Designing a nanobody against RQC P-site tRNA stabilizing factor

The target, from a Clostridiales bacterium, possibly one domain of the full protein: MRIDKFLKVSRIIKRRTIANEAADNGRISVNGKVVKPSYDIKINDIVEIKFGDQTSKFKITAIPTKQSVRTDEVAEMID

The starting nanobody (VHH): DVQLVESGGGLVQPGGSLRLSCAASESSIEDDPMAWYRQGPGEQRELVAVIYSEEAALYADSVKGRFTISRDNAKNMVYLLMSNLRPEDTAVYYCNRLRGGPWGQGTQVTVSS

Here is the predicted structure of the unmutated complex.
Amino acid sequence: MRIDKFLKVSRIIKRRTIANEAADNGRISVNGKVVKPSYDIKINDIVEIKFGDQTSKFKITAIPTKQSVRTDEVAEMID
Amino acid sequence: DVQLVESGGGLVQPGGSLRLSCAASESSIEDDPMAWYRQGPGEQRELVAVIYSEEAALYADSVKGRFTISRDNAKNMVYLLMSNLRPEDTAVYYCNRLRGGPWGQGTQVTVSS
Repeated sequence: MRIDKFLKVSRIIKRRTIANEAADNGRISVNGKVVKPSYDIKINDIVEIKFGDQTSKFKITAIPTKQSVRTDEVAEMID
Repeated sequence: DVQLVESGGGLVQPGGSLRLSCAASESSIEDDPMAWYRQGPGEQRELVAVIYSEEAALYADSVKGRFTISRDNAKNMVYLLMSNLRPEDTAVYYCNRLRGGPWGQGTQVTVSS
């Protein structure tokens, strides 16, 4: 699953176009590396998202199997 | 810029419950991920819960299953429902946008027998 789709399906980012733009602007890192919107997620990936001057850090714990899921079904907070 | 006012804190016994409120003014928070932080005596401010949308929240391990973050975008409000409170939850609680901004004064929560 692409990371821009994951962010939308997990409801972390409401619209897929916003998730795509965030990745294209270098605001999304996985395992310490900035990724493109097309990055294929893996279970246990550590994701960081810049929201302005703050970051949100979480671990991917499952790959979504539905078009929309609860965030806590597929991610857990780190820090 | 946004102005944030926290309220609902107080003194409560272990096992008790409180509901914190965060009133936003001067700007809408509708499209902003929001968070609750807390700062205990002599400690650094720590992230407690994040809400990305009305149905999308994550919690620190220390509060999972006990705390619930929620938001009401129509009222420009964020809430933290705290249940089964413990002495270690004693702190000043702050809300903020996840992208940052000015801090409010916070609201004191004290859990003591």

The site combines a target loop from Arg11 to Lys14, strand and turn residues between Glu48 and Phe58, and a stretch from Thr71 to the C-terminus. Initially, the binder's CDR2 meets target Arg11, Ile12 and Ser56 and reaches toward the C-terminus. Pro33 in CDR1 and Leu98 and Arg99 in CDR3 gather around target Phe51, while framework Leu47 rests on target Met77.

Residues are numbered sequentially along each chain, without an antibody numbering scheme, and all mutations are in the binder. Every structure here is predicted, and every effect on binding is computed from those structures rather than measured.

1. Mutating serine 53 to threonine in CDR2 is predicted to boost binding. Serine only grazes target Arg11, whereas threonine forms a hydrogen bond to its backbone. Both side chains carry a hydroxyl, so threonine's extra methyl group may help hold it in a useful orientation. Thr53 is carried forward.

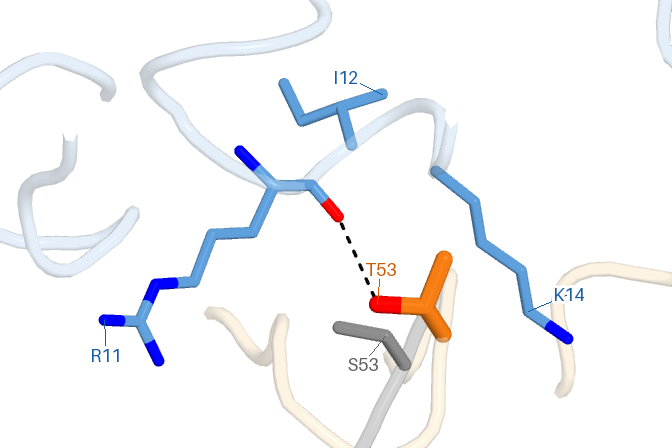
Serine 53 to threonine near target Arg11, Ile12 and Lys14, with the old side chain in gray, the new in orange and target residues in blue. Each close-up shows one of several predicted models, with close polar atoms joined by dashes; a bond that most other predictions lack is treated as absent in the text.

2. With alanine 56 to aspartate and tyrosine 59 to asparagine, both in CDR2, predicted affinity is far lower than for the best design so far. Ala56 had rested against target Arg11, and Tyr59 had brushed target Met77. The variant cannot be placed reliably on the target, so its contacts are unknown. A negative charge near arginine sounds attractive, but aspartate is also larger and costly to bury. Either mutation could be responsible.

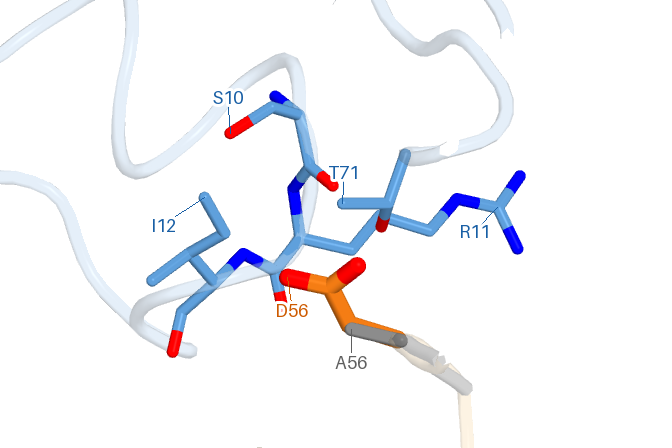
Alanine 56 to aspartate, overlaid on the earlier design's pose, near target Ser10, Arg11, Ile12 and Thr71.

3. Glutamate 55 to aspartate in CDR2, together with leucine 98 to proline in CDR3, is predicted to boost binding greatly. The shorter acid keeps the salt bridge to target Arg11. Proline preserves leucine's contact with target Ser56 but gives up a backbone hydrogen bond to target Gln54, while binder Leu47 gains one to target Asp79. A less flexible acid and a stiffer CDR3 could both help, though their contributions cannot be separated. Both mutations are kept.

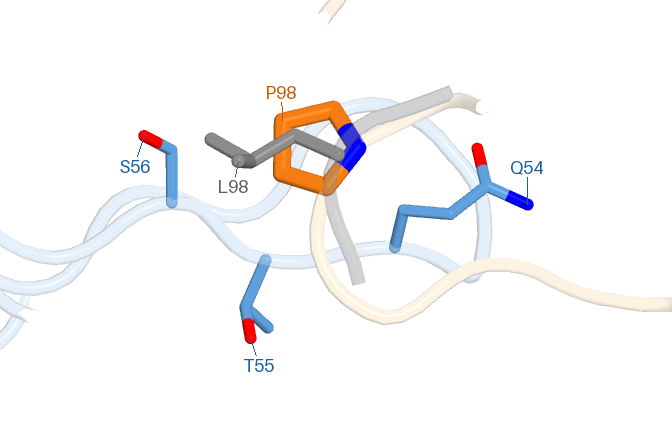
Leucine 98 to proline beside target Gln54, Thr55 and Ser56.

4. Combining threonine 53 to glutamine with leucine 58 to tyrosine in CDR2 sharply lowers predicted affinity. No dependable binding geometry emerges. Thr53 had bonded to the target's Arg11 backbone and touched Ile13 and Lys14, while Leu58 had nestled among target Thr71, Asp72, Ala75 and Met77. Both replacements are larger, so crowding at either position is plausible.

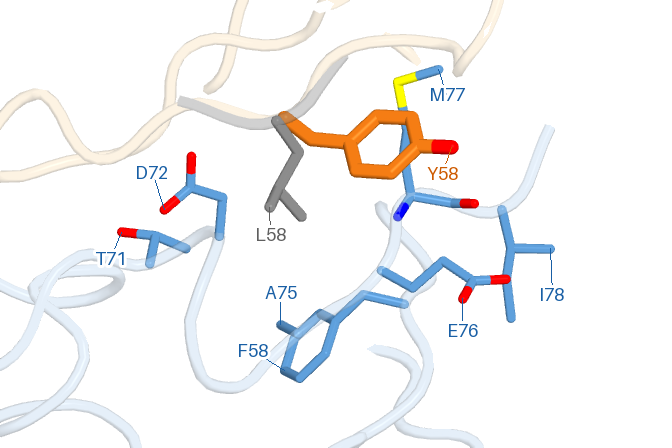
Leucine 58 to tyrosine, overlaid on the earlier design's pose, near target Thr71, Asp72, Ala75 and Met77.

5. Proline 33 to tryptophan in CDR1, paired with alanine 57 to tyrosine in CDR2, is predicted to diminish binding severely. Previously, Pro33 lay against target Phe51, and Ala57 made glancing contact with target Thr71 and Asp72. The variant's placement is too uncertain to read new contacts. Two large rings arrive together, so this result cannot tell us how either would fare alone.

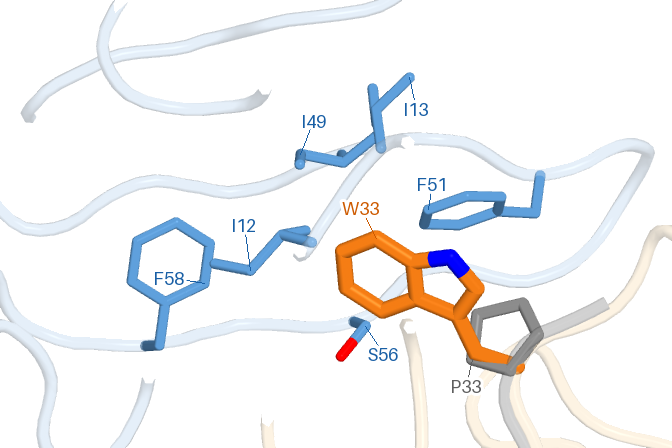
Proline 33 to tryptophan, overlaid on the earlier design's pose, near target Ile12, Ile49, Phe51 and Ser56.

6. Predicted affinity falls steeply with proline 33 to arginine and aspartate 55 to tyrosine. Again the complex is modelled without confidence. Arginine brings a charge to a position facing the nonpolar target Phe51, and tyrosine removes the charge that paired with target Arg11. Either could be costly.

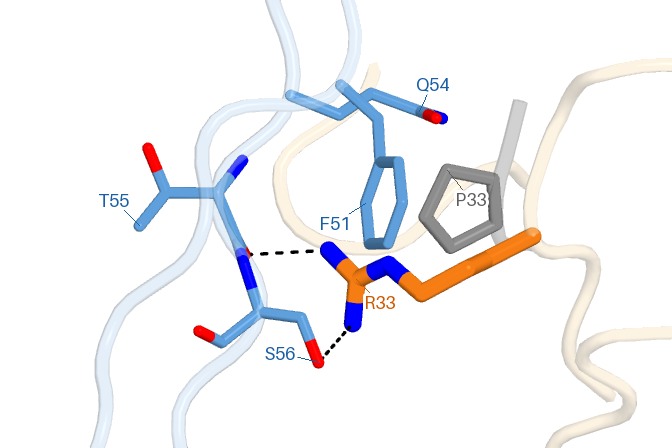
Proline 33 to arginine near target Phe51, Gln54, Thr55 and Ser56.

7. In CDR3, proline 98 to leucine and arginine 99 to tyrosine give much lower predicted affinity. Leucine still touches target Ser56. Arg99 had contacted target Thr55 and sat near the like charge of target Lys57. Tyrosine removes that repulsion, spreads over target Gln54 to Ser56 and bonds to the Thr55 backbone. However, binder Leu47 loses its hydrogen bond to target Asp79. A better-looking local fit may therefore come at a cost elsewhere.

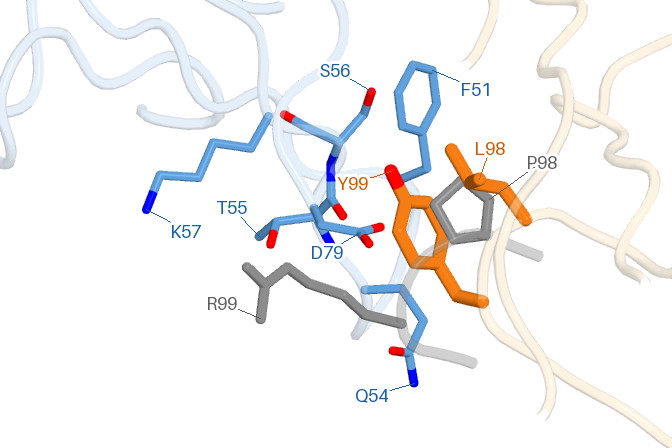
Arginine 99 to tyrosine and proline 98 to leucine, with target residues including Gln54, Thr55, Ser56 and Lys57.

8. Changing arginine 97 to glycine in CDR3 is predicted to diminish binding substantially. Arginine had leaned on target Gln54, which glycine hardly reaches. Binder Pro98 also loses contact with target Ser56, and binder Leu47 with target Asp79. These wider losses suggest that Arg97 helps position the binder, and glycine's flexibility may loosen the loop.

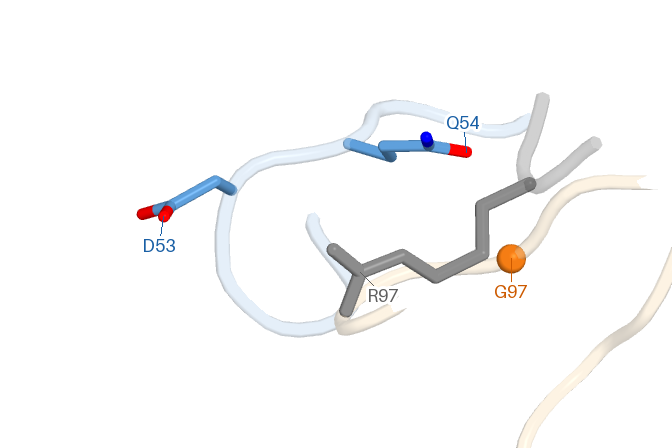
Arginine 97 to glycine near target Asp53 and Gln54.

9. With proline 33 to tryptophan and glycine 101 to serine in CDR3, predicted affinity is higher. Where proline touched only target Phe51, tryptophan also reaches Ile12, Ile49, Gln54 and Ser56. It bonds to the target's Ile12 backbone and uses its own backbone to bond to Gln54. Position 101 makes no lasting target contact before or after.

Nearby contacts shift too. Binder Arg97 gains a salt bridge to target Asp53, Tyr52 reaches target Thr71, Pro98 trades contact with target Ser56 for a backbone hydrogen bond to Thr55, and Arg99 no longer sits near target Lys57. Tryptophan filling a largely nonpolar patch is the likeliest explanation, although serine may contribute indirectly. Its tolerance here casts suspicion on Tyr57 in variant 5. Both mutations enter the best design so far.

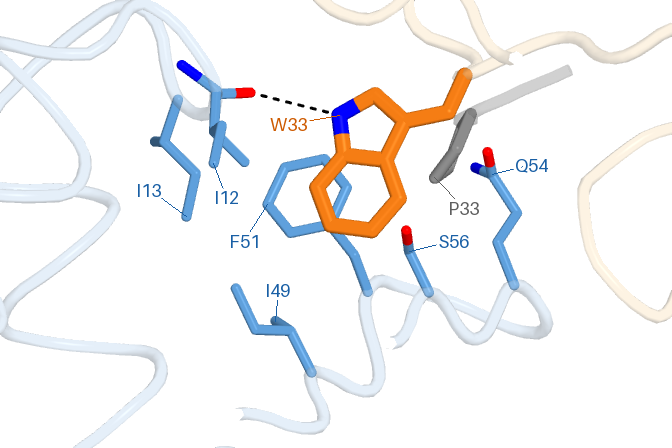
Proline 33 to tryptophan among target Ile12, Ile49, Phe51, Gln54 and Ser56.

10. Leucine 58 to tyrosine, this time with arginine 99 to asparagine, is predicted to diminish binding greatly. The variant finds no reliable position on the target. Asparagine cannot keep the salt bridge that Arg99 now makes with target Glu48, and tyrosine may be too bulky for the space by target Ala75 and Met77. Tyr58 accompanies a large loss here and in variant 4, but is never tested alone.

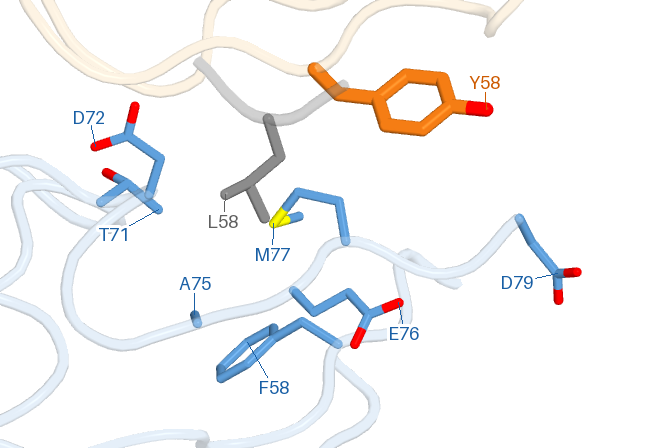
Leucine 58 to tyrosine near target Phe58, Thr71, Asp72, Ala75 and Met77.

11. Predicted affinity is far lower after mutating tyrosine 52 to phenylalanine in CDR2. The ring still contacts target Ile12 and Thr71, but both the contact and the hydrogen bond with target Ser56 disappear. Since only a hydroxyl is removed, that polar link appears to be an important anchor.

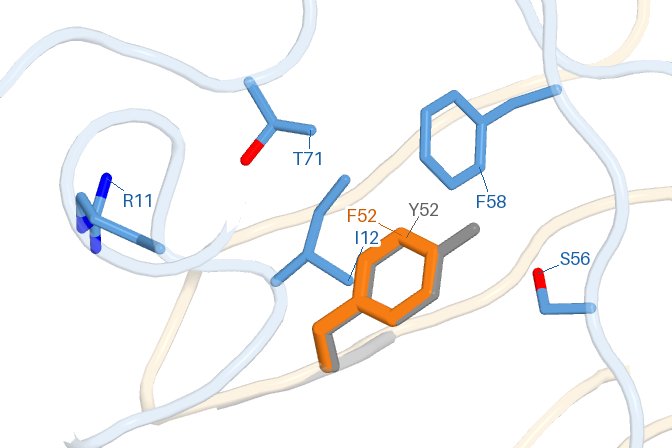
Tyrosine 52 to phenylalanine near target Ile12, Ser56, Phe58 and Thr71.

12. Arginine 99 to tyrosine with serine 101 to arginine produces a large drop in predicted affinity. Tyrosine stays against target Thr55 but forfeits the salt bridge to target Glu48, and position 101 remains without steady target contact. Binder Leu58 gains contact with target Glu76, while Leu47 loses its bond to target Asp79. The missing salt bridge may matter, but it cannot explain variant 7, where Arg99 had none to lose.

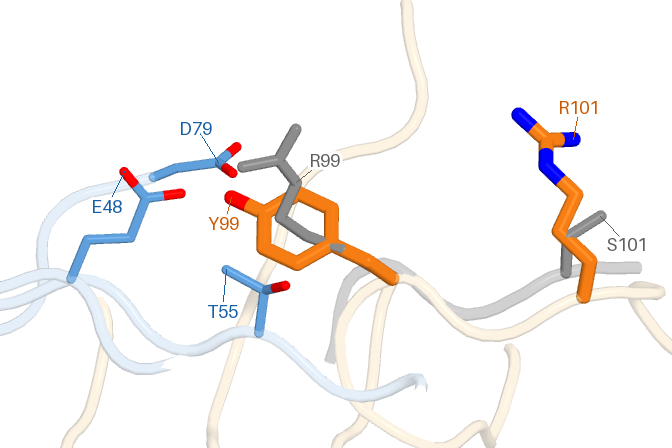
Arginine 99 to tyrosine and serine 101 to arginine, with target Glu48, Thr55 and Asp79.

13. Aspartate 32 to asparagine in CDR1 and alanine 56 to serine are together predicted to diminish binding markedly. Asparagine keeps the hydrogen bond to target Gln54, and serine still rests against target Arg11. The contacts do not explain this loss.

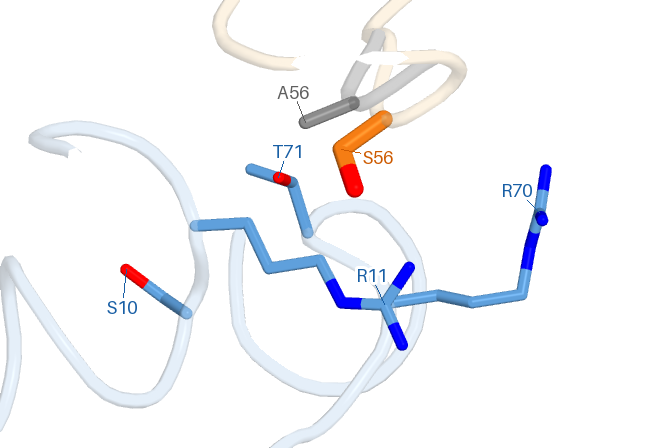
Alanine 56 to serine near target Ser10, Arg11, Arg70 and Thr71.

14. Mutating alanine 57 to glycine leaves predicted affinity much lower. Both residues merely skim target Thr71 and Asp72. Elsewhere, binder Leu58 picks up target Glu76, and the bond from binder Leu47 to target Asp79 disappears. Alanine may support the shape of CDR2, with glycine too flexible and the tyrosine of variant 5 perhaps too large.

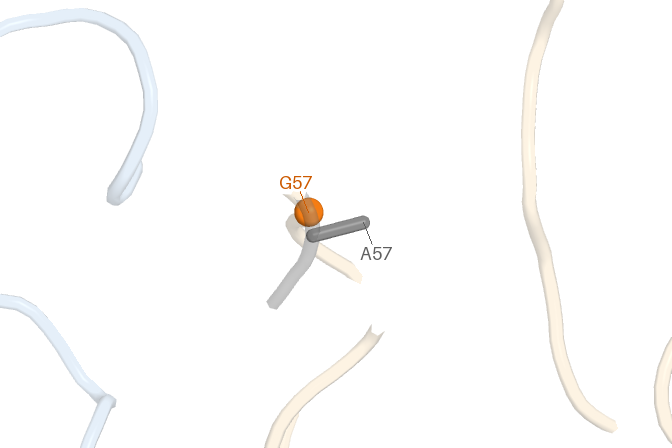
Alanine 57 to glycine, with no target residue close enough to be drawn.

15. Tryptophan 33 to valine is predicted to diminish binding heavily. Valine retains contact with target Phe51 and the backbone bond to target Gln54, but loses Ile12, Ile49 and Ser56. Binder Tyr52 also leaves target Thr71, Thr53 leaves target Ile13, and Arg99 loses its salt bridge to target Glu48. This single mutation isolates tryptophan's value: a small nonpolar side chain apparently cannot replace its broad ring and hydrogen-bonding NH.

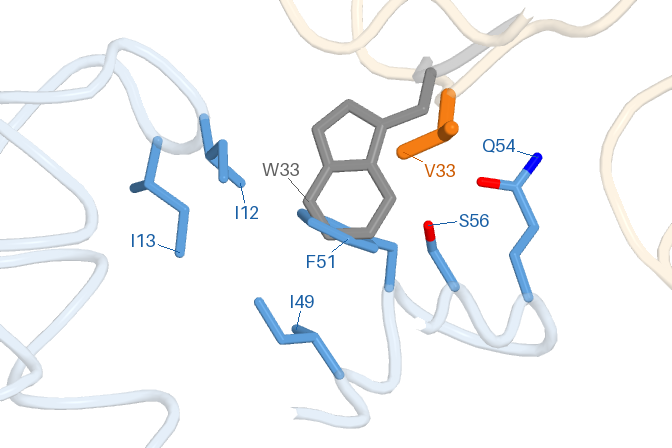
Tryptophan 33 to valine among target Ile12, Ile49, Phe51, Gln54 and Ser56.

16. Restoring two starting residues, through tryptophan 33 to proline and threonine 53 to serine, lowers predicted affinity. Proline touches only target Phe51. Serine keeps the bond to the target's Arg11 backbone but loses target Ile13, suggesting that threonine's advantage includes packing. Binder Arg97 loses its salt bridge to target Asp53, and Arg99 again approaches target Lys57. The result agrees with variants 1 and 15, without showing each mutation's share.

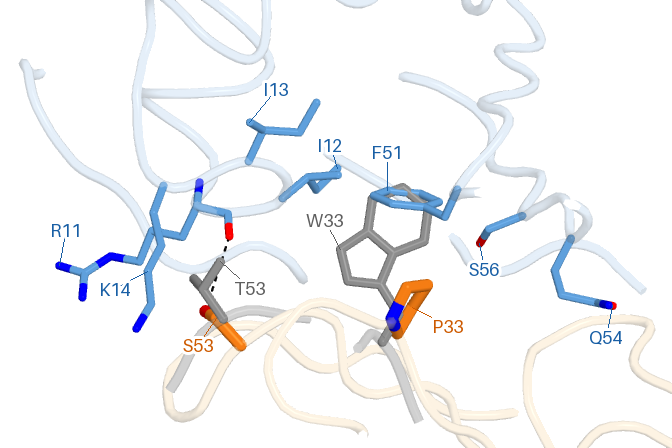
Tryptophan 33 to proline and threonine 53 to serine, with target residues including Arg11, Ile12, Ile13, Lys14 and Phe51.

The best design overall is variant 9, carrying Trp33, Thr53, Asp55, Pro98 and Ser101. Its interface is modelled with confidence, and its predicted affinity is far higher than at the start.

Its sequence: DVQLVESGGGLVQPGGSLRLSCAASESSIEDDWMAWYRQGPGEQRELVAVIYTEDAALYADSVKGRFTISRDNAKNMVYLLMSNLRPEDTAVYYCNRPRGSPWGQGTQVTVSS

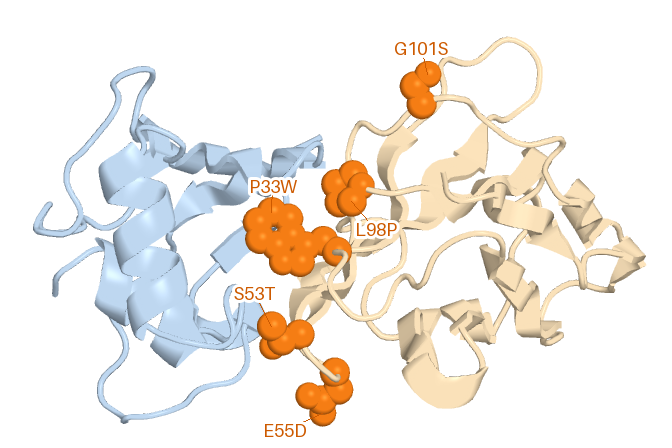
The whole final complex, with the target in pale blue, the binder in pale orange and side chains that differ from the start as orange spheres.

For this target, the predictions favor tryptophan at binder position 33, covering target Ile12, Ile49 and Phe51, and tyrosine at 52, with its hydroxyl reaching target Ser56. Around target Arg11, they favor threonine at 53 and a negative charge at 55. In CDR3, the preferred design has arginines at 97 and 99 facing target Asp53 and Glu48, with proline between them. Binder Leu47, Val50 and Leu58 supply nonpolar contact with target Met77, and Leu47's backbone bond to target Asp79 is missing from several variants predicted to bind less well.

The predictions argue most directly against valine at 33, phenylalanine at 52, and glycine at 57 or 97. They also discourage bulky rings at 57 and 58 and replacing Asp32, Ala56 or Arg99, although that evidence comes only from paired mutations.